Side-chain swaps in a nanobody against polyphosphate kinase

The target, polyphosphate kinase from Limimaricola hongkongensis: MIMRALLSSLVFSVACAGAAVRAHPHVFVDAGFELLFDAKGQLSAVRIDWAYDEFYSLMLIEENGLDNDGDGTPEQAALDAYAGHDVDWAAGFPGDFDLEQGGEAVVLDGPVMHRARFEQGRVVTSHVRPLAAPLDMTDGAVIARAYDPSYFVAYDVPVAPAISGRTGCTLDREAVDYGAAEAEYADRLAAIDATSDPFEQVDLPDIGVMFADRFVLTCAPFS

The starting nanobody, numbered sequentially along the chain: QVQLQQSGGGLVQAGGSLRLSCAASGRTSSRYPMGWFRQAPGKEREFVGGIGRYGSSTTYADSVRGRFTISRDDAKATVYLQMNSLKPEDTAVYYCATTMWSMVPEDEEEYLIWGQGTQVTVSS

In silico complex, binder last:
């Protein structure tokens, strides 16, 4: 689970009962991923990187004691110990990344190979998700998406994802209309403000997917 | 270590136009929602308008709606305030700021990093 409660405690000064909660604090993450093929030419794993925004990175550093000498740069030993703890995988965090082939969800195994680093003001974590069973690309295109269904974390994929372990594949980005998605999110938030119940939590389960580009992986026959 | 560098202010006659710029430096995401505020002499700082993460959601104070336009160029990490049909009451120091909120808030207390301010003076 992303630490949404910590954002609330760090970002907000408690004012008088404000009905101005039209939005919620975000975590902004630049995601990267690499599609990993095995020697048989099958898709077998994905490596995922999360570069947290600068404000959330400061919170992670403070809450987890990552900068023990206080020089503004977390120690690599502390980052190594922190790796894999940016989300609560043991509590069933789903991964904010999905694959599908032929309209069917692809099962990803639990993460391995956790790493963490500090890069230009941002905490960057990485992990590898093995596929539960390798995918044969002759069975159709694979679609990848990085998103949080609740849109508490706003993911972007600023760099073209990588492919490793074979040739003959292409990865095409089908970008969403971000402006239309942003407008729809604003409309749904305005509908929340139309209620007079400050304690009513509105479930927006399909918001995050509206911001998720589709990355379409296709491969020529493996030889 | 996000920093916002403002430019584009100055003196203009009533009815004229100015464009303010707010450029983010450092390695911050240029995709933060952004707001513009202004403070006239002897008055409280007030919300002017703001722009969402992707540039399509804009909000404006009633006093500037139809005259001011906010846009963003993510390749340059820059947000613009285009001010047209300027009036003497638009005279103020203008500030840009970033927020972590999913949509642009109007309350200045929800903004984390502020630009240094740009003077705009509209003469009659």
């Amino acid at each position: 689970m992303i630490m949404r409660a910590l954002l609330s405690s760090l970002v907000f000064s408690v004012a008088c009962a404000g009905a101005a909660v039209r939005a919620h604090p975000h975590v902004f993450v630049d995601a990267g991923f690499e599609l990993l093929f095995d020697a048989k030419g099958q898709l077998s794993a994905v490596r995922i990187d999360w570069a947290y925004d600068e404000f959330y990175s400061l919170m992670l550093i403070e809450e987890n004691g990552l900068d023990n000498d206080g020089d503004g740069t977390p120690e690599q030993a502390a980052l190594d110990a922190y790796a894999g703890h940016d989300v609560d995988w043991a509590a069933g965090f789903p991964g904010d990344f999905d694959l599908e082939q032929g309209g069917e969800a692809v099962v990803l195994d639990g993460p391995v190979m956790h790493r963490a680093r500090f890069e230009q003001g941002r905490v960057v974590t990485s992990h590898v998700r093995p596929l539960a069973a390798p995918l044969d690309m002759t069975d159709g295109a694979v679609i990848a998406r990085a998103y949080d269904p609740s849109y508490f974390v706003a993911y972007d994929v600023p760099v073209a994802p990588a492919i490793s372990g074979r040739t003959g594949c292409t990865l095409d980005r089908e970008a969403v209309d971000y402006g239309a998605a942003e407008a729809e999110y604003a409309d749904r938030l305005a509908a929340i403000d139309a209620t007079s119940d400050p304690f009513e939590q509105v479930d927006l389960p399909d918001i995050g997917v509206m911001f998720a580009d589709r990355f379409v992986l296709t491969c020529a026959p493996f030889s | 270590q996000v920093q916002l560098q403002q430019s584009g202010g100055g003196l203009v006659q009533a009815g004229g136009s100015l464009r303010l710029s707010c450029a983010a430096s450092g390695r911050t995401s240029s995709r933060y929602p952004m707001g513009w505020f202004r403070q006239a002499p002897g008055k409280e700082r007030e919300f002017v308008g703001g722009i969402g993460r992707y540039g399509s959601s804009t909000t404006y104070a009633d006093s500037v709606r139809g005259r001011f336009t906010i846009s963003r160029d993510d390749a340059k990490a820059t947000v613009y305030l285009q001010m047209n049909s300027l009036k003497p009451e638009d005279t103020a120091v203008y500030y840009c700021a970033t927020t972590m909120w999913s949509m642009v808030p109007e309350d200045e207390e929800e903004y984390l990093i502020w630009g240094q301010g740009t003077q705009v003076t509209v003469s009659s």

All structures and binding outcomes here are computer predictions, not measurements.

1. Q: In the starting design, our current lead, CDR2 residue Tyr54 hydrogen-bonds to target Asp156 and Glu182 and lies against Tyr178, Glu182 and Phe211. Met103 in CDR3 touches target Ala23, Tyr185, Ala186 and Leu189. What does Tyr54Asn+Met103Tyr do? A: It is predicted to bind far more weakly, and no reliable pose emerges. Losing one ring or accommodating another could be responsible.

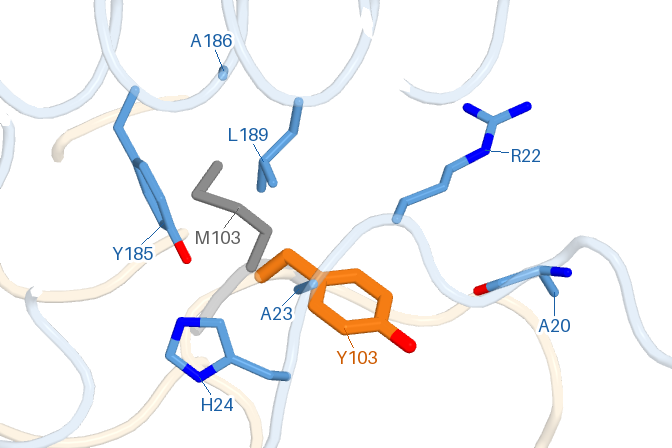
Met103Tyr near target Ala23, Tyr185, Ala186 and Leu189, with the old side chain gray, the new one orange and target residues blue. Only one of the repeated predictions is pictured each time, with dashes for its possible hydrogen bonds; the text counts only contacts that most of the models share.

2. Q: Leu112 in CDR3 rests on target Phe55. How does Leu112Ile compare? A: It is predicted to bind worse, though with some doubt, and the lead stays. Isoleucine still touches Phe55, while binder Ser56 stops packing against target Gly179. The contacts offer no clear explanation.

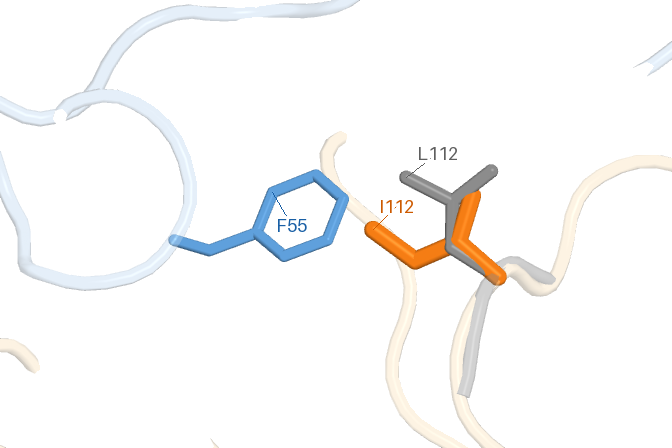
Leu112Ile beside target Phe55.

3. Q: Tyr32 in CDR1 sits against target Phe28, Asp53 and Phe55 and hydrogen-bonds to Asp53 and Glu54. What follows from Tyr32Ser? A: The swap is predicted to diminish binding greatly, leaving no dependable pose. Serine keeps a hydroxyl, but is probably too short to reach the acids or cover the aromatic rings.

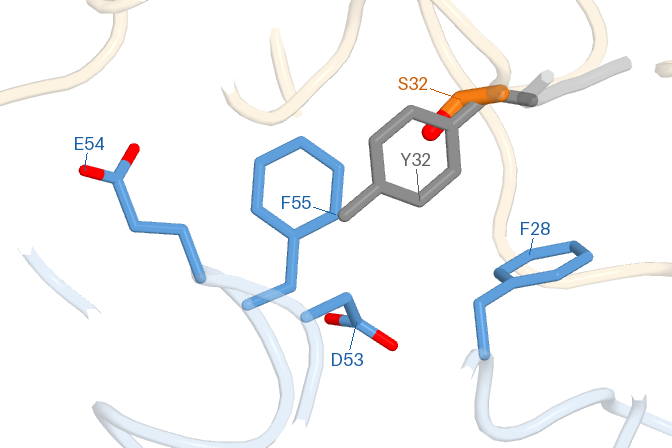
Tyr32Ser with target Phe28, Asp53, Glu54 and Phe55.

4. Q: What about Tyr32Val, which puts a hydrophobic side chain at the same aromatic and acidic patch? A: This too is predicted to be very harmful, and the binder cannot be placed with confidence. Neither a small polar residue nor a small nonpolar one substitutes, suggesting that the site needs tyrosine's reach and its combination of ring and hydroxyl.

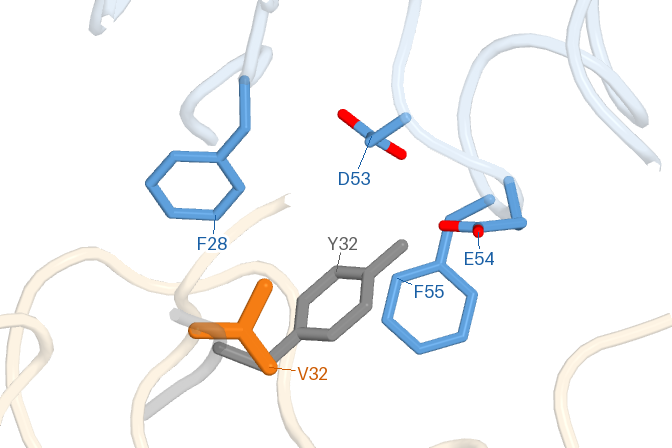
Tyr32Val with target Phe28, Asp53, Glu54 and Phe55.

5. Q: Met100 in CDR3 touches target Phe55 and makes a backbone hydrogen bond with His26, while binder Met103 lies against Ala23, Tyr185, Ala186 and Leu189. How does Met100Ser+Met103Asp fare? A: It is predicted to bind much worse, with no trustworthy pose. Both swaps remove nonpolar surface, and aspartate may bury a charge as well, but their shares cannot be separated.

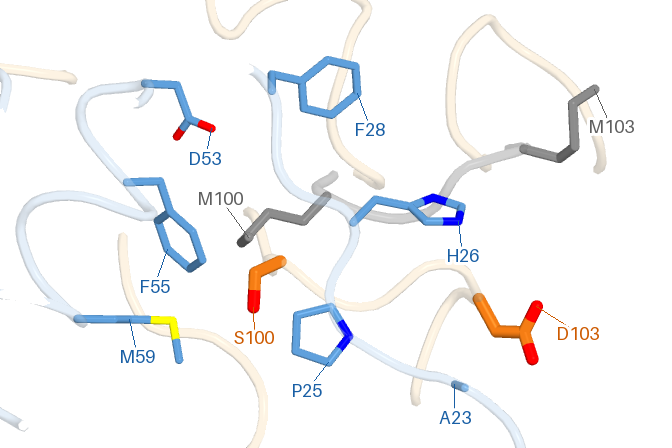
Met100Ser+Met103Asp near target Ala23, His26, Phe28 and Phe55.

6. Q: Thr28 in CDR1 hydrogen-bonds to target Glu54, and Gly55 in CDR2 just grazes target Glu182. What is the effect of Thr28Ile+Gly55Asp? A: The pair is predicted to diminish binding sharply, and the pose becomes uncertain. Isoleucine cannot make threonine's side-chain hydrogen bond, and aspartate brings negative charge near a glutamate. Either could matter.

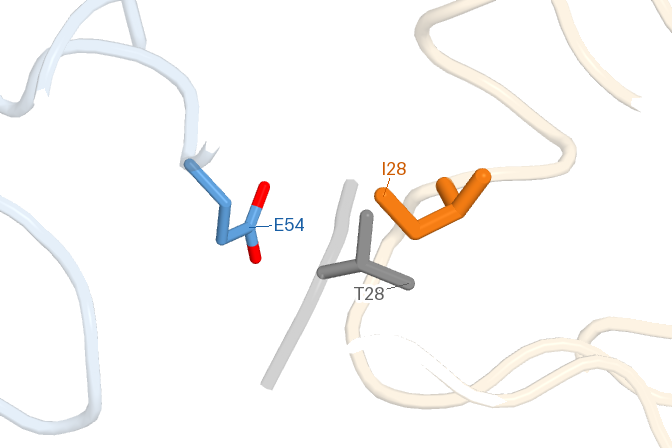
Thr28Ile beside target Glu54.

7. Q: Binder Tyr54 spans target Asp156, Tyr178, Glu182 and Phe211. What does Tyr54Asn do alone? A: It is predicted to bind far more weakly, without a credible pose. Asparagine can hydrogen-bond, but probably cannot fill the space beside Tyr178 and Phe211 or reach Asp156. This swap is enough to account for design 1, so the effect of Met103Tyr remains unknown.

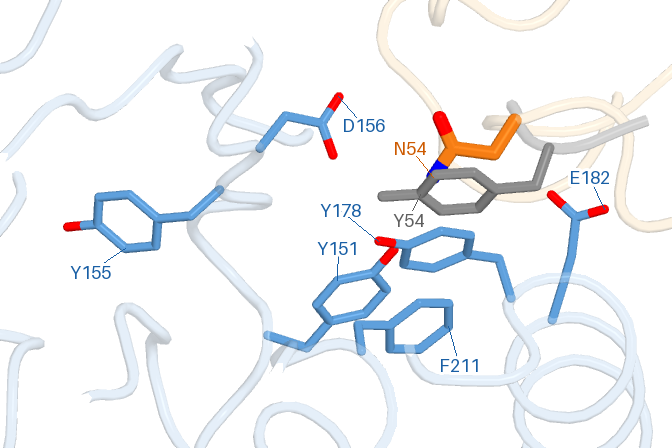
Tyr54Asn among target Asp156, Tyr178, Glu182 and Phe211.

8. Q: Gly52 in CDR2 has only faint contact with target Glu182. What happens with Gly52Tyr? A: It is predicted to be very harmful, and no reliable pose is found. Sparse contact need not mean spare room: a ring here may crowd the loop that meets Glu182.

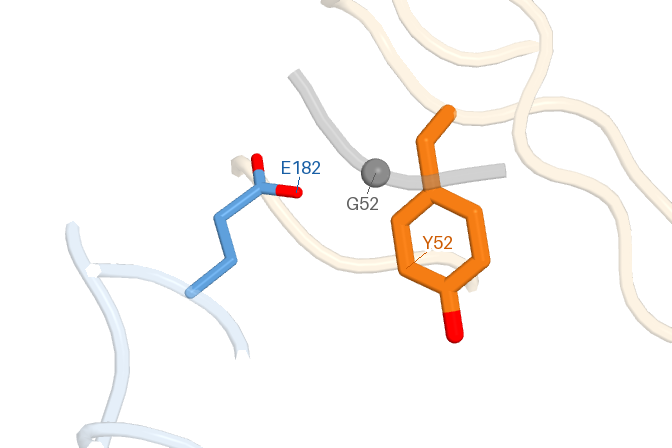
Gly52Tyr near target Glu182.

9. Q: How does the smaller Gly52Val behave at the same spot, on the fringe of target Glu182? A: It is predicted to bind worse, by less than the tyrosine design, and its pose is also uncertain. Even a compact side chain may be too much, or the loop may need a backbone shape that favors glycine.

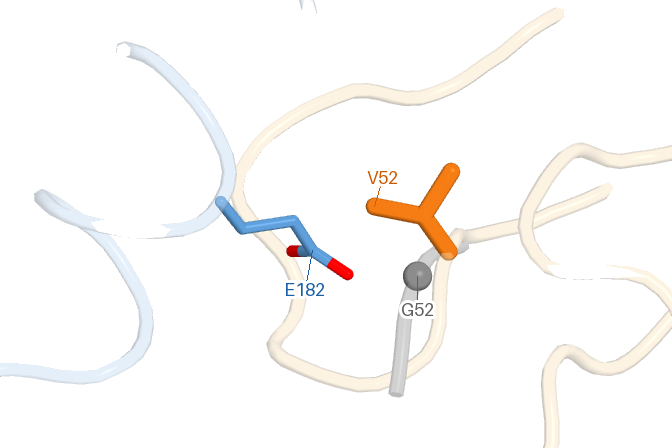
Gly52Val near target Glu182.

10. Q: Binder Gly55 brushes target Glu182, and Thr99 in CDR3 brushes target Phe28. What comes of Gly55Arg+Thr99Asn? A: The design is predicted to bind much more weakly and has no dependable pose. Arginine might in principle pair with Glu182, but both designs that replace Gly55 lose ground, with opposite charges. That hints at a need for glycine, although each carries a second swap.

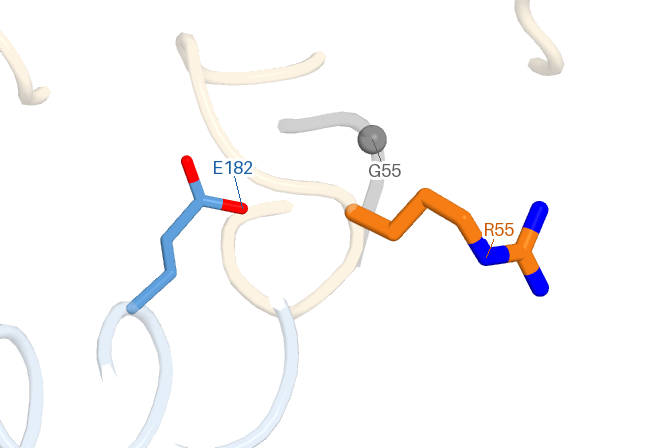
Gly55Arg near target Glu182.

11. Q: Ser56 in CDR2 touches target Gly179 and hydrogen-bonds to it and to Glu182. Ser102 in CDR3 lies against target His26 and Tyr185 and hydrogen-bonds to His24 and Tyr185. What does Ser56Gly+Ser102Leu do? A: It is predicted to bind far more tightly and becomes the current lead, so both swaps carry forward. Gly56 keeps the backbone bond to Glu182. Leu102 nestles among target His26, Phe28, Tyr151, Leu189, Ile192 and Asp193, and its backbone hydrogen-bonds to Asp193. Elsewhere, binder Ser29 and Ser30 gain hydrogen bonds to target Asp30 and Arg122 respectively, and binder Tyr54 now presses on Asp156, while Met103 leaves target Tyr185. Burying leucine in a largely nonpolar pocket plausibly outweighs the lost serine bonds, but neither swap is tested alone.

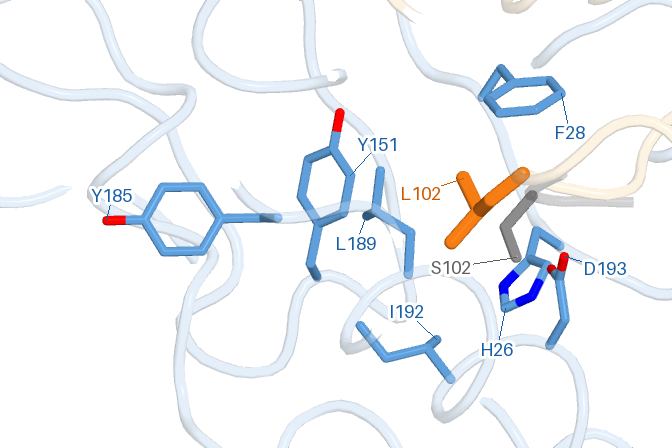
Ser102Leu among target His26, Phe28, Tyr151, Leu189, Ile192 and Asp193.

12. Q: In the current lead, binder Gly52 still only skims target Glu182. How does Gly52Leu fare? A: It is predicted to diminish binding greatly, with no credible pose. Like tyrosine and valine, leucine probably disturbs a loop that has no room for a side chain here.

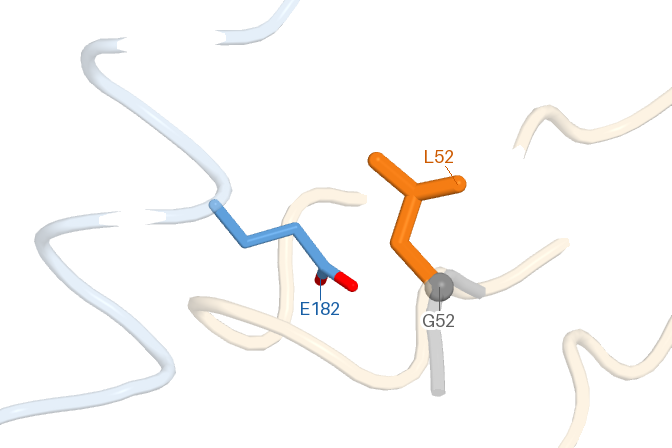
Gly52Leu near target Glu182.

13. Q: Ser29 in CDR1 hydrogen-bonds to target Asp30 and Arg122 and touches Pro158, while binder Gly52 sits at the edge of Glu182. What is the result of Ser29Leu+Gly52Asn? A: It is predicted to bind much worse, and the binder cannot be placed reliably. Leucine lacks serine's hydroxyl, but the other Gly52 swaps suggest that asparagine could be enough to cause the loss.

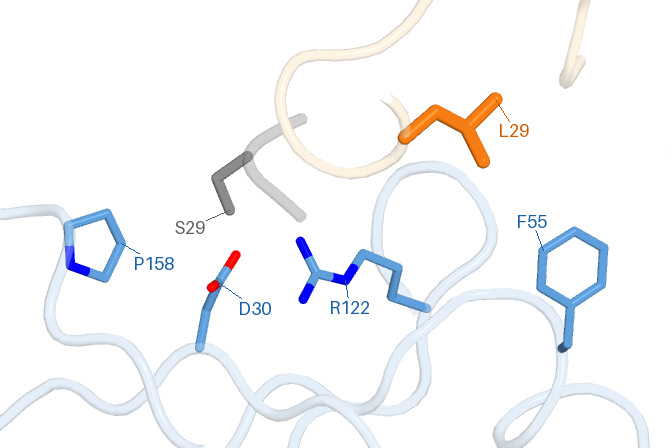
Ser29Leu near target Asp30, Arg122 and Pro158.

14. Q: Binder Gly56 hydrogen-bonds through its backbone to target Glu182. What does Gly56Gln change? A: It is predicted to bind more weakly, so glycine stays. Glutamine touches target Gly179 and bonds to its backbone, but the backbone bonds to Glu182 from binder positions 53, 54 and 56 vanish, and Tyr54 stops packing against Asp156. The longer side chain seems to gain a local contact at the expense of the whole loop's fit.

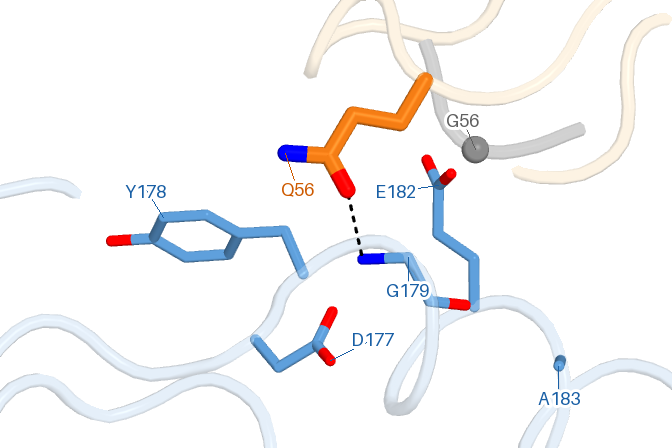
Gly56Gln near target Tyr178, Gly179 and Glu182.

15. Q: Binder Leu102 occupies the pocket lined by target His26, Phe28, Tyr151, Leu189, Ile192 and Asp193, and Glu109 in CDR3 scarcely touches target Arg22. What about Leu102Tyr+Glu109Trp? A: The pair is predicted to be very harmful, leaving no trustworthy pose. Tyrosine may be too large for the pocket, and tryptophan replaces a charge with considerable bulk. The loss cannot be pinned on either.

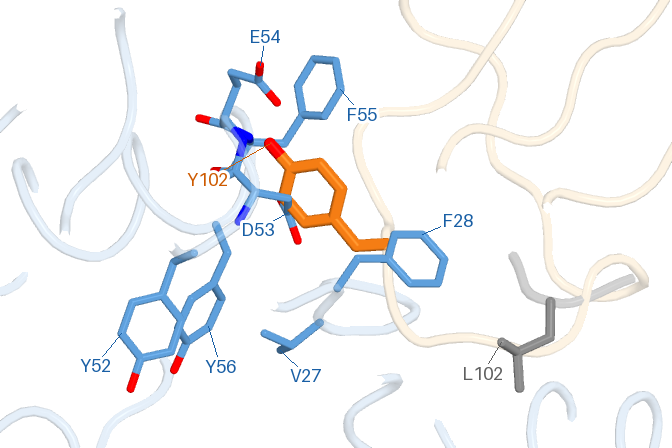
Leu102Tyr near target Phe28, Asp53, Glu54 and Phe55.

16. Q: With binder Leu102 in that pocket and Leu112 against target Phe55, how does Leu102Tyr+Leu112Ser compare? A: It is predicted to bind worse, and the lead is unchanged. The pose shifts. Tyr102 touches target His26, Tyr151, Glu182 and Tyr185, giving up Phe28, Leu189, Ile192 and Asp193, while Ser112 still meets Phe55. Binder Thr28 and Trp101 gain contacts with target Glu54 and Val14 respectively, but Val2 leaves Glu54, Met100 leaves Phe28 and Ser29 loses its bond to Asp30. The ring appears not to fit where leucine does, though the smaller residue at 112 may contribute.

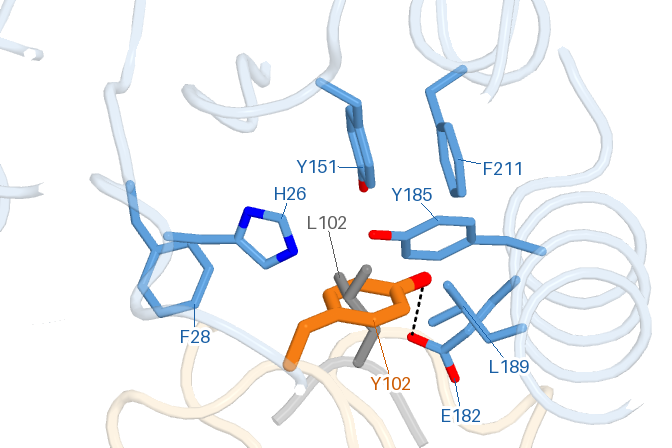
Leu102Tyr among target His26, Tyr151, Glu182 and Tyr185.

17. Q: Ser57 in CDR2 lies against target Glu182 and hydrogen-bonds to it through the backbone. What does Ser57Thr do? A: It is predicted to boost binding and becomes the current lead. Threonine makes the same contacts, so these do not explain the gain. Its branched side chain may steady the backbone or fit a little more snugly.

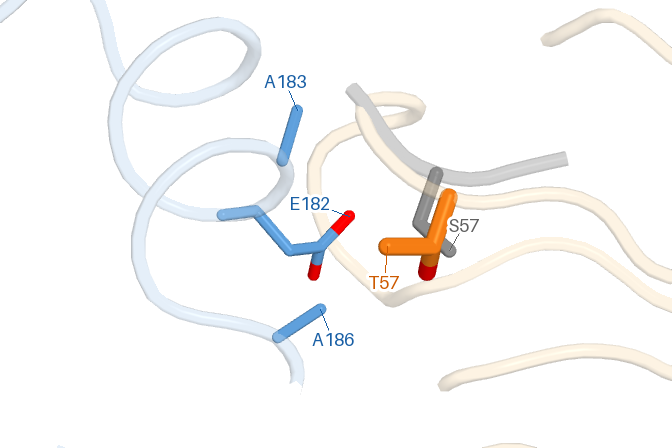
Ser57Thr near target Glu182, Ala183 and Ala186.

The best design overall carries Ser56Gly+Ser57Thr+Ser102Leu and is predicted to bind far more tightly than the start, with a confidently modelled interface: QVQLQQSGGGLVQAGGSLRLSCAASGRTSSRYPMGWFRQAPGKEREFVGGIGRYGGTTTYADSVRGRFTISRDDAKATVYLQMNSLKPEDTAVYYCATTMWLMVPEDEEEYLIWGQGTQVTVSS

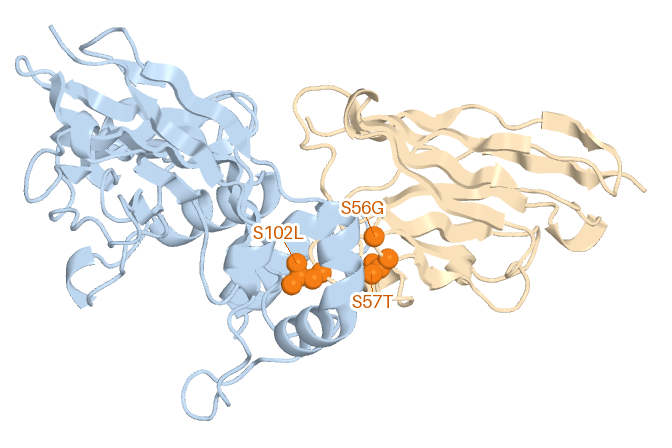
The final complex, with the target pale blue, the binder pale orange and the side chains that differ from the start as orange spheres.

For this target, the predictions favor aromatic anchors in CDR1 and CDR2. Binder Tyr32 covers target Phe28, Asp53 and Phe55 and hydrogen-bonds to Glu54, while binder Tyr54 fits against Tyr178 and Phe211 and bonds to Asp156. Smaller residues at either position are predicted to weaken binding greatly. Positive charge complements the acidic strands: binder Arg31 pairs with target Asp30 and Asp156, and Arg53 with Asp156, although neither arginine is varied.

In CDR2 they favor a compact loop whose backbone, from 53 through 57, hydrogen-bonds to the helical target residue Glu182. That means glycine at 52, probably glycine at 55, a small residue such as glycine at 56, and threonine at 57.

In CDR3 they favor medium-sized hydrophobic side chains, though the evidence comes mostly from paired swaps. Leu102 fills the pocket between target His26, Phe28, Tyr151, Leu189 and Ile192, Met103 lies along Ala186, Leu189 and Ala190, and Met100, Leu112 and Ile113 gather on Phe55. The predictions argue against shrinking the tyrosines, adding a side chain at 52 or a long one at 56, and, less certainly, making the methionines polar or putting a ring at 102.